# Reading a Nanobody Interface on an Enterobacter Response Regulator

## The starting design and how it sits

The target is a response regulator transcription factor from Enterobacter; the chain shown may be one domain of it.

Target sequence: MFTFTVCSRVVHPTLLNGFISSLKAFREQNPDWKYELTRHDNAHLTLLDFTAYDTLTDISAAEYESLCRPGEGTALVMLSACQEKLAHQLMRSYRCSLLCVDERLLELRELIKYSMKKQRYISAHFLRLQEQENNITDGMIFTDAEKKVLIGLKSGKTGIELSREMFRSQKTISTHKRKIMFKLGVKNDLQLRKAIQKLQPPL

The binder is a nanobody, a single antibody domain that reaches its target mainly through three loops, CDR1, CDR2 and CDR3. Residues are numbered sequentially along each chain.

Starting nanobody: QVQLVESGGGLVQAGGSLRLSCAASGSILSLYPTGWYRQAPGKQRELVAAIIGENESVYADSVKGRFTLSRDNAKNTVYLQMNSLKPEDTAVYYCNVFSDDDYWGQGTQVTVSS

None of what follows has been tested at the bench: the structures and the outcomes alike are model predictions.

In the starting pose, the centre of the target's surface is Y64, a helix residue. The binder's P33 (CDR1), L47 (framework) and A50, I52 and V58 (CDR2) all pack against it. Beside it, target R69 takes hydrogen bonds from binder Y37 and N96 and a salt bridge from D102. Binder F98, in CDR3, rests on target C68, while E56, in CDR2, hydrogen-bonds to Q89. How does each part of this surface respond to change?

## The loops around Y64 and C68

Problem: The first variant combines L29F in CDR1 with F98M in CDR3. L29 has no steady contact with the target; F98 packs on C68. Can a flexible methionine replace the aromatic ring while a new ring appears at 29?

Solution: This is a predicted loss, and the baseline stays as it was. The model settles on no reliable pose, so there are no new contacts to read and the cause remains open.

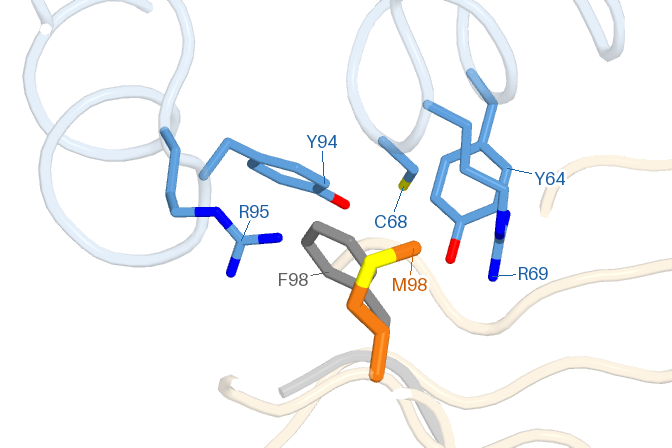
F98M in CDR3, with the old side chain in gray, the new one in orange and target residues Y64, C68, R69, Y94 and R95 in blue. The close-ups each come from a single predicted structure, whose polar contacts are dashed; the text goes by what most predictions agree on, which may be fewer bonds.

Problem: Now CDR2, with I52M plus E56T. I52 packs on L56 and Y64, and its backbone hydrogen-bonds to Y94. E56 packs on L56 and T57 and hydrogen-bonds to Q89. What happens when both side chains change together?

Solution: Predicted binding is weaker, and the baseline is kept. Again no trustworthy pose emerges. One plausible factor is that threonine is shorter than glutamate and carries no charge, but the two changes cannot be separated.

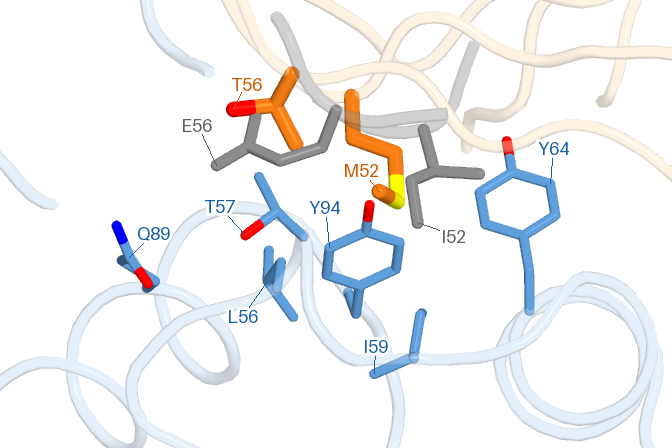
I52M and E56T in CDR2, with target residues L56, T57, I59, Y64, Q89 and Y94.

Problem: Consider L31Q in CDR1 with F98V in CDR3. L31 makes no steady contact; F98 packs on C68. Does a polar residue suit position 31, and is a small one enough at 98?

Solution: The variant is expected to be a stronger binder, so Q31 and V98 join the baseline. The pose shifts. Q31 only grazes S93, V98 still packs on C68, and P33 gains packing on S93, while L47 loses its packing on E65. Perhaps the smaller valine lets the loops settle differently, though the gain belongs to the pair.

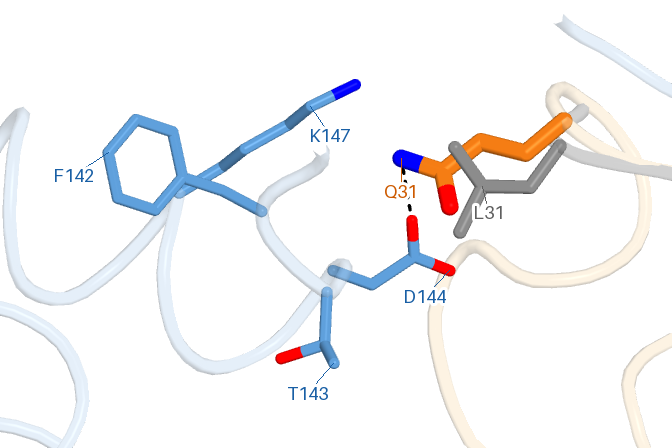
L31Q in CDR1, with target residues F142, T143, D144 and K147.

## The inner face of CDR1 and CDR2

Problem: S27Y, in CDR1, comes with A50G, in CDR2. S27 has no steady contact, whereas A50 packs on Y64. What is a single methyl group worth here?

Solution: The predicted loss is large, and the baseline stands. Y27 finds no steady partner and G50 has only a slight contact with Y64. In the shifted pose Y37 packs on R69, but E56 no longer packs on L56. Glycine has no side chain to offer the tyrosine, which may contribute; the effect of Y27 is not isolated.

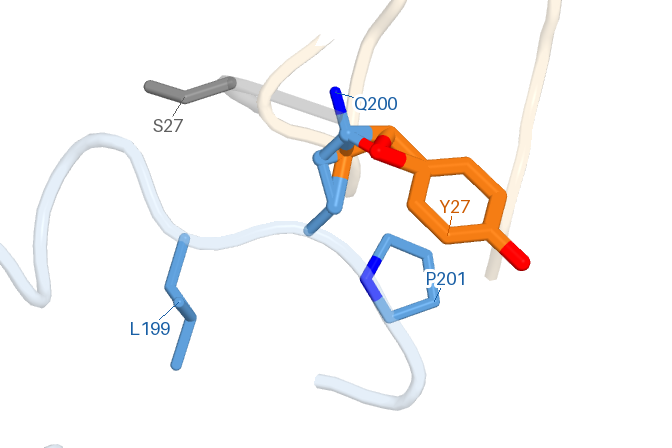
S27Y in CDR1, with target residues L199, Q200 and P201.

Problem: Position 27 changes again, as S27T, together with G35A at the end of CDR1. S27 is still without a steady contact, and G35 lies only lightly against Y64. Is there room for a methyl group at 35?

Solution: This is a predicted gain, and T27 and A35 are carried forward. A35 now packs on Y64 and P33 reaches C68, although N96 gives up its hydrogen bond to R69. The added nonpolar surface against an aromatic ring is a likely help. T27 still touches nothing steadily, so the contacts assign it no role.

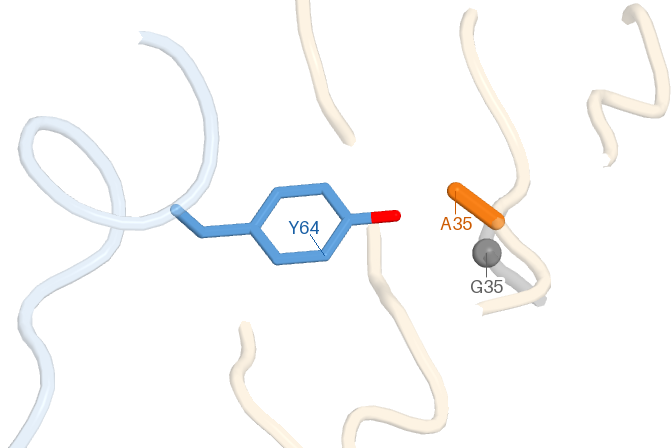
G35A in CDR1, with target residue Y64.

## Where CDR1 meets S93 and CDR3 meets C68

Problem: Take Q31L with V98M. In the baseline, the backbone of Q31 hydrogen-bonds to S93, and V98 packs on C68. Do two larger nonpolar side chains find more to hold?

Solution: They do find more, yet binding is predicted to be far weaker, and the baseline is unchanged. L31 packs on M140, and M98 packs on both C68 and R69. I52 gains T57 and N96 regains its bond to R69. Against that, the Q31 backbone bond disappears, P33 leaves C68 and E56 leaves L56. The new contacts may simply cost too many old ones.

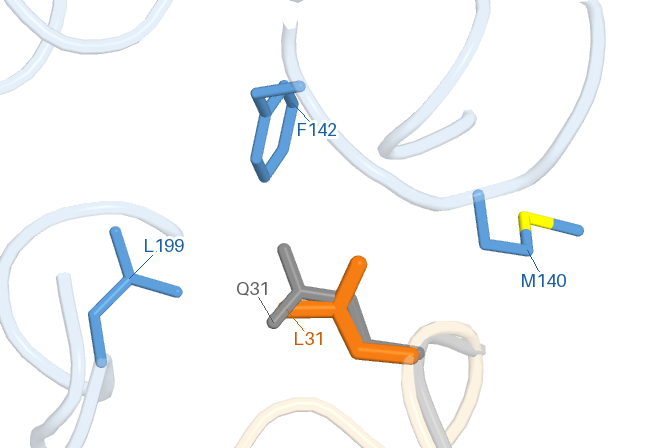
Q31L in CDR1, with target residues M140, F142 and L199.

Problem: V58A, in CDR2, is paired with V98A. V58 packs on S60 and A61; V98 packs on C68. How much does trimming both valines matter?

Solution: Hardly at all: predicted binding is about level, and the baseline is retained. A58 has no steady contact, while A98 still packs on C68. Elsewhere I52 packs on T57, E54 forms a salt bridge with R92 and N96 bonds to R69. Lost are the Q31 backbone bond to S93, E56 packing on L56 and W104 packing on R69. Gains and losses seem to offset one another.

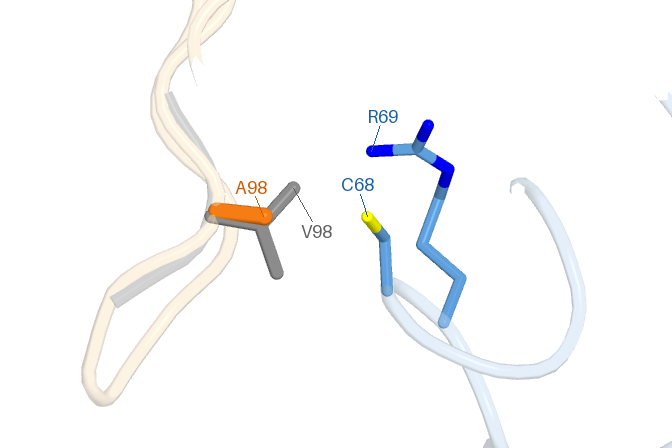
V98A in CDR3, with target residues C68 and R69.

Problem: T27S comes with V98F, returning both positions to their starting residues within the improved baseline. T27 has no steady contact and V98 packs on C68. Does the large ring work now?

Solution: The variant is expected to be a weaker binder, so the baseline holds. F98 packs on C68, Y94 and R95, and N96 bonds to R69. However, P33 loses both C68 and S93, and the Q31 backbone bond to S93 goes too. The bulky ring may be displacing CDR1.

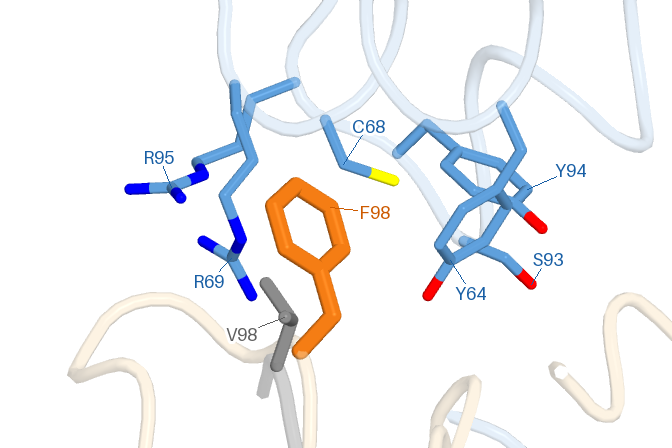
V98F in CDR3, with target residues Y64, C68, R69, S93, Y94 and R95.

## The charged tip of CDR3 beside R69 and R95

Problem: Y32F, in CDR1, joins D100R, in CDR3. Y32 has a marginal contact with S93 and D100 a marginal one with R95. What follows when an acid near an arginine becomes a base?

Solution: A predicted loss follows, with no change to the baseline. F32 and R100 keep the same faint contacts. N96 gains its bond to R69, but E56 drops L56 and V58 drops A61. Placing positive R100 near positive R95 is a likely penalty.

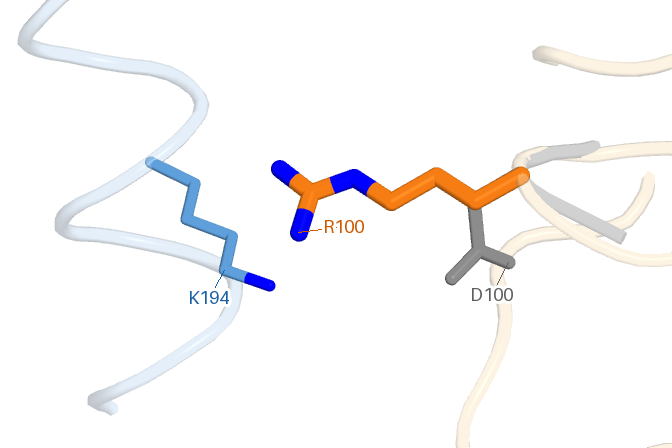
D100R in CDR3, with target residue K194.

Problem: Two neighbouring acids change in D101W plus D102N. D101 scarcely meets R95, while D102 holds a salt bridge with R69. Can a large aromatic residue and a neutral amide stand in?

Solution: Predicted binding is much weaker, and the baseline remains. Neither new residue makes a steady contact. Y37 loses its hydrogen bond to and packing on E65, and E56 its packing on L56. Asparagine has no charge with which to keep the salt bridge, a probable part of the loss.

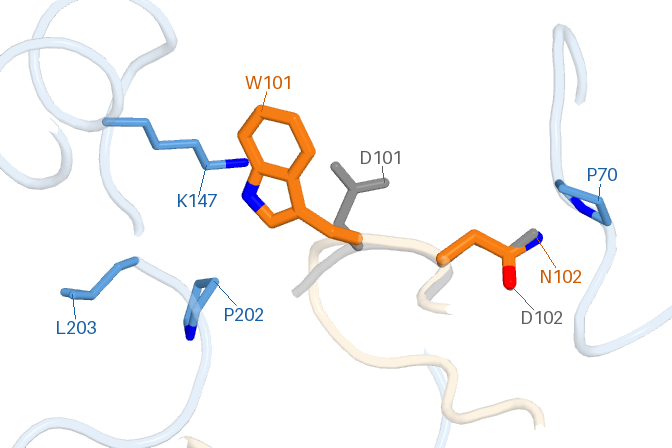
D101W and D102N in CDR3, with target residues P70, K147, P202 and L203.

Problem: Y32N is combined with S99K. Y32 brushes S93, and S99 brushes R95. Does a lysine at the tip of CDR3 help?

Solution: No; this too is a predicted loss, and the baseline is kept. N32 has no steady contact and K99 stays at the margin of R95, a like charge that probably does not help. N96 bonds to R69 and D102 packs on it, but the Q31 backbone bond to S93, P33 packing on S93 and E56 packing on L56 all vanish.

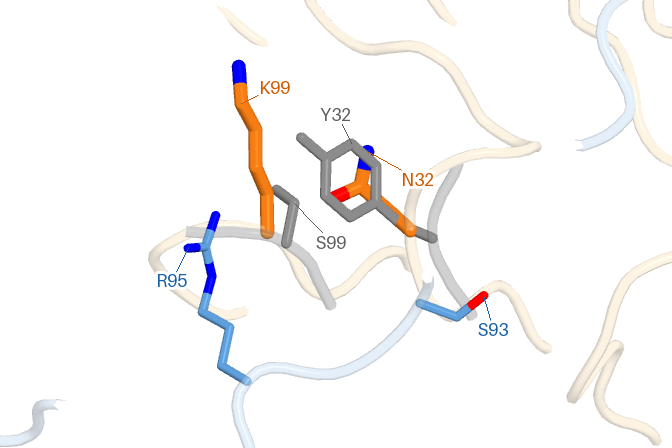
Y32N in CDR1 and S99K in CDR3, with target residues S93 and R95.

## Across the three loops

Problem: T34I in CDR1 is tried with V98M. T34 meets Y64 only lightly; V98 packs on C68. Is more nonpolar bulk welcome on both sides?

Solution: The model expects a far weaker binder, and the baseline survives. It offers no dependable pose, so the contacts cannot say why. Extra bulk in a close-packed region is one possibility.

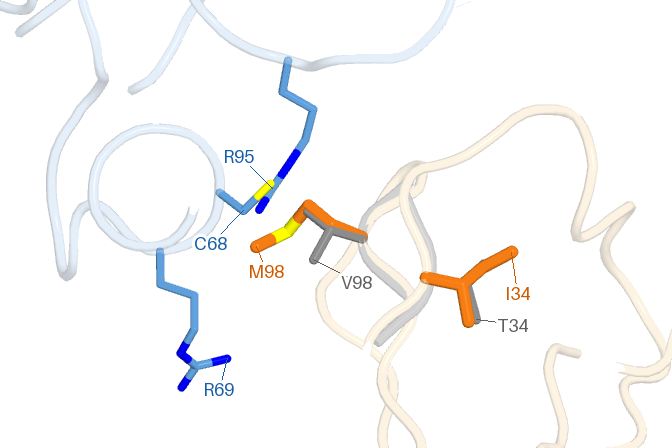
T34I in CDR1 and V98M in CDR3, with target residues C68, R69 and R95.

Problem: Q31A goes with N96L. The backbone of Q31 hydrogen-bonds to S93, and N96 has a faint contact with R69. What if both polar side chains become nonpolar?

Solution: There is a large predicted loss, and nothing is carried forward. No pose can be trusted here either. Leucine cannot offer R69 the hydrogen bond that asparagine can, which may matter, but Q31A could be equally responsible.

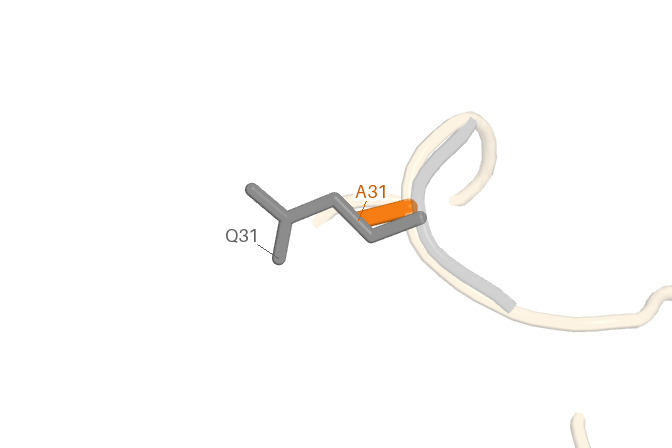
Q31A in CDR1, where no target residue is close enough to be drawn.

Problem: D100N and D101E alter the acids at the CDR3 tip more gently. Both aspartates lie at the edge of R95. Is the charge at 100 needed if 101 keeps its own?

Solution: Predicted binding is weaker, and the baseline stays. N100 still skims R95, while E101 has no steady contact. N96 bonds to R69, but E56 leaves L56 and V58 leaves A61. Losing a negative charge near R95 is a reasonable suspect.

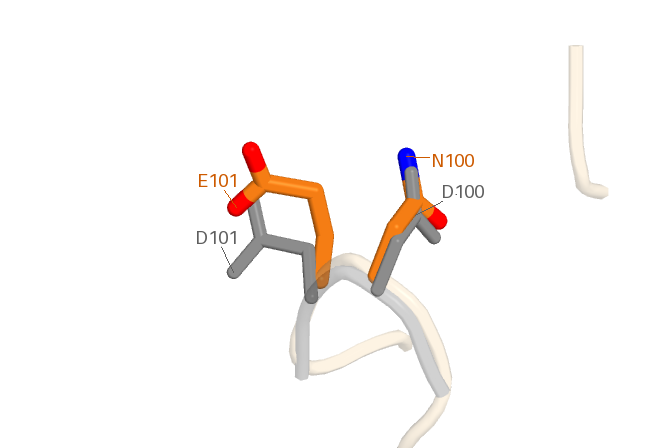
D100N and D101E in CDR3, where no target residue is close enough to be drawn.

Problem: E56F, in CDR2, is paired with V98R. E56 packs on L56 and T57; V98 packs on C68. Can larger side chains win by reaching further?

Solution: They reach further, but the result is a predicted loss, and the baseline is unchanged. F56 packs on T57, L184, A195, K198 and L199, and its backbone bonds to Q200. The R98 side chain hydrogen-bonds to the backbone of C68. N55 and S57 add backbone bonds to Q200 and K198, and T68 packs on P201. Yet the Q31 backbone bond to S93 is lost, as are Y37's hydrogen bond and packing on E65. R98 also sits close to R69, where like charges probably repel.

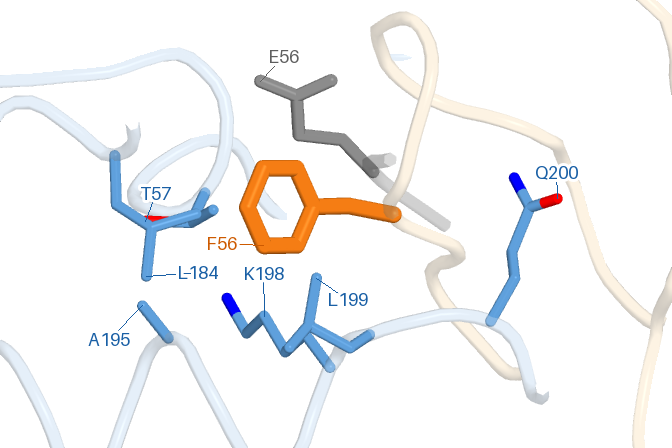
E56F in CDR2, with target residues T57, L184, A195, K198, L199 and Q200.

## The CDR2 floor and the R69 salt bridge

Problem: I52V comes with D102E. I52 packs on L56 and Y64, with a backbone bond to Y94; D102 has its salt bridge with R69. Both changes preserve the character of the side chain. Does size alone matter?

Solution: The pair gives a predicted gain, and V52 and E102 enter the baseline. V52 packs on L56, I59 and Y64 and keeps the backbone bond. E102 keeps the salt bridge and also packs on R69, as its longer side chain might allow. E56 bonds to Q89, N96 bonds to R69, and V58 trades A61 for T57; E56 packing on L56 is lost. Which change matters more is unresolved.

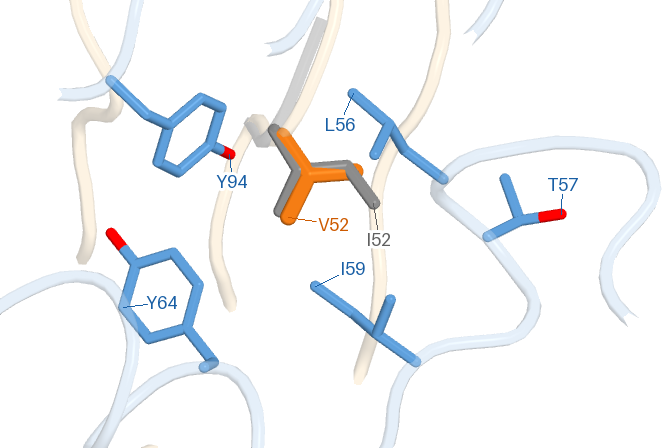
I52V in CDR2, with target residues L56, T57, I59, Y64 and Y94.

Problem: I28V is joined by A35L, both in CDR1. I28 has no steady contact, and A35 packs on Y64. If alanine fits at 35, does leucine?

Solution: Binding is predicted to be far weaker, so the baseline is not replaced. No convincing pose appears. Leucine is much larger than alanine and may crowd Y64, though I28V came with it.

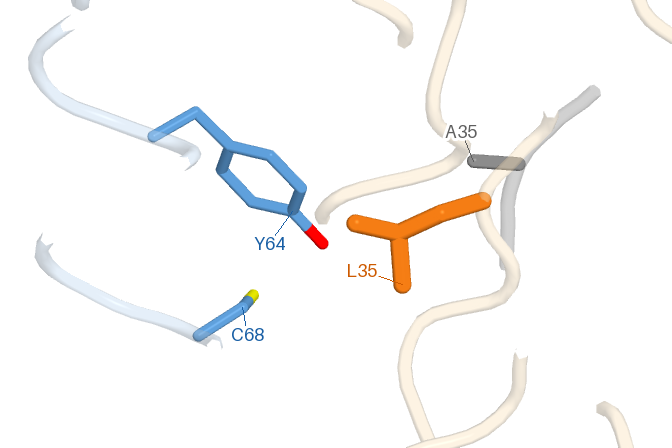
A35L in CDR1, with target residues Y64 and C68.

The overall best is therefore the baseline carrying L31Q, F98V, S27T, G35A, I52V and D102E, with a large predicted gain over the start and a moderately confident interface.

Final nanobody: QVQLVESGGGLVQAGGSLRLSCAASGTILSQYPTAWYRQAPGKQRELVAAIVGENESVYADSVKGRFTLSRDNAKNTVYLQMNSLKPEDTAVYYCNVVSDDEYWGQGTQVTVSS

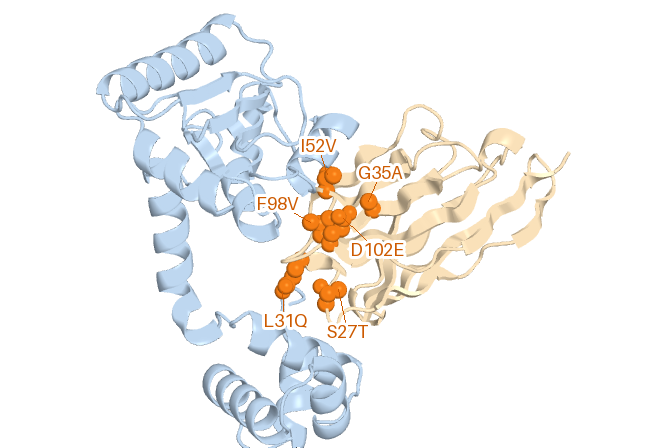
The whole final complex, target in pale blue and binder in pale orange, with the side chains that differ from the start as orange spheres.

## What this target wants from a binder

The predictions favor a compact, nonpolar floor over target Y64. Binder A35, A50 and V52 supply it, alongside P33 and L47. Glycine at 50 and leucine at 35 both appear in variants with large predicted losses, so small but not absent is the working rule.

Against C68, position 98 favors a small nonpolar side chain. Valine is in the best design and alanine roughly holds level, while methionine, phenylalanine and arginine all appear in weaker variants. Each had a partner change, so this is a pattern, not proof.

Around R69 and R95, the predictions favor acids. E102 bridges R69, D100 bridges R95 in the final pose, and N96 adds a hydrogen bond to R69. Neutral or basic replacements at 100 and a neutral one at 102 coincide with losses. D100 also lies near the target's D144, a like charge that may temper its benefit.

At the edges, Q31 is favored over leucine or alanine; in the final pose its backbone bonds to S93 and its side chain to the backbone of P202. E56 is worth keeping for its bond to Q89.

What to avoid is bulk or positive charge added for reach alone: several variants gain contacts yet are predicted to bind less well.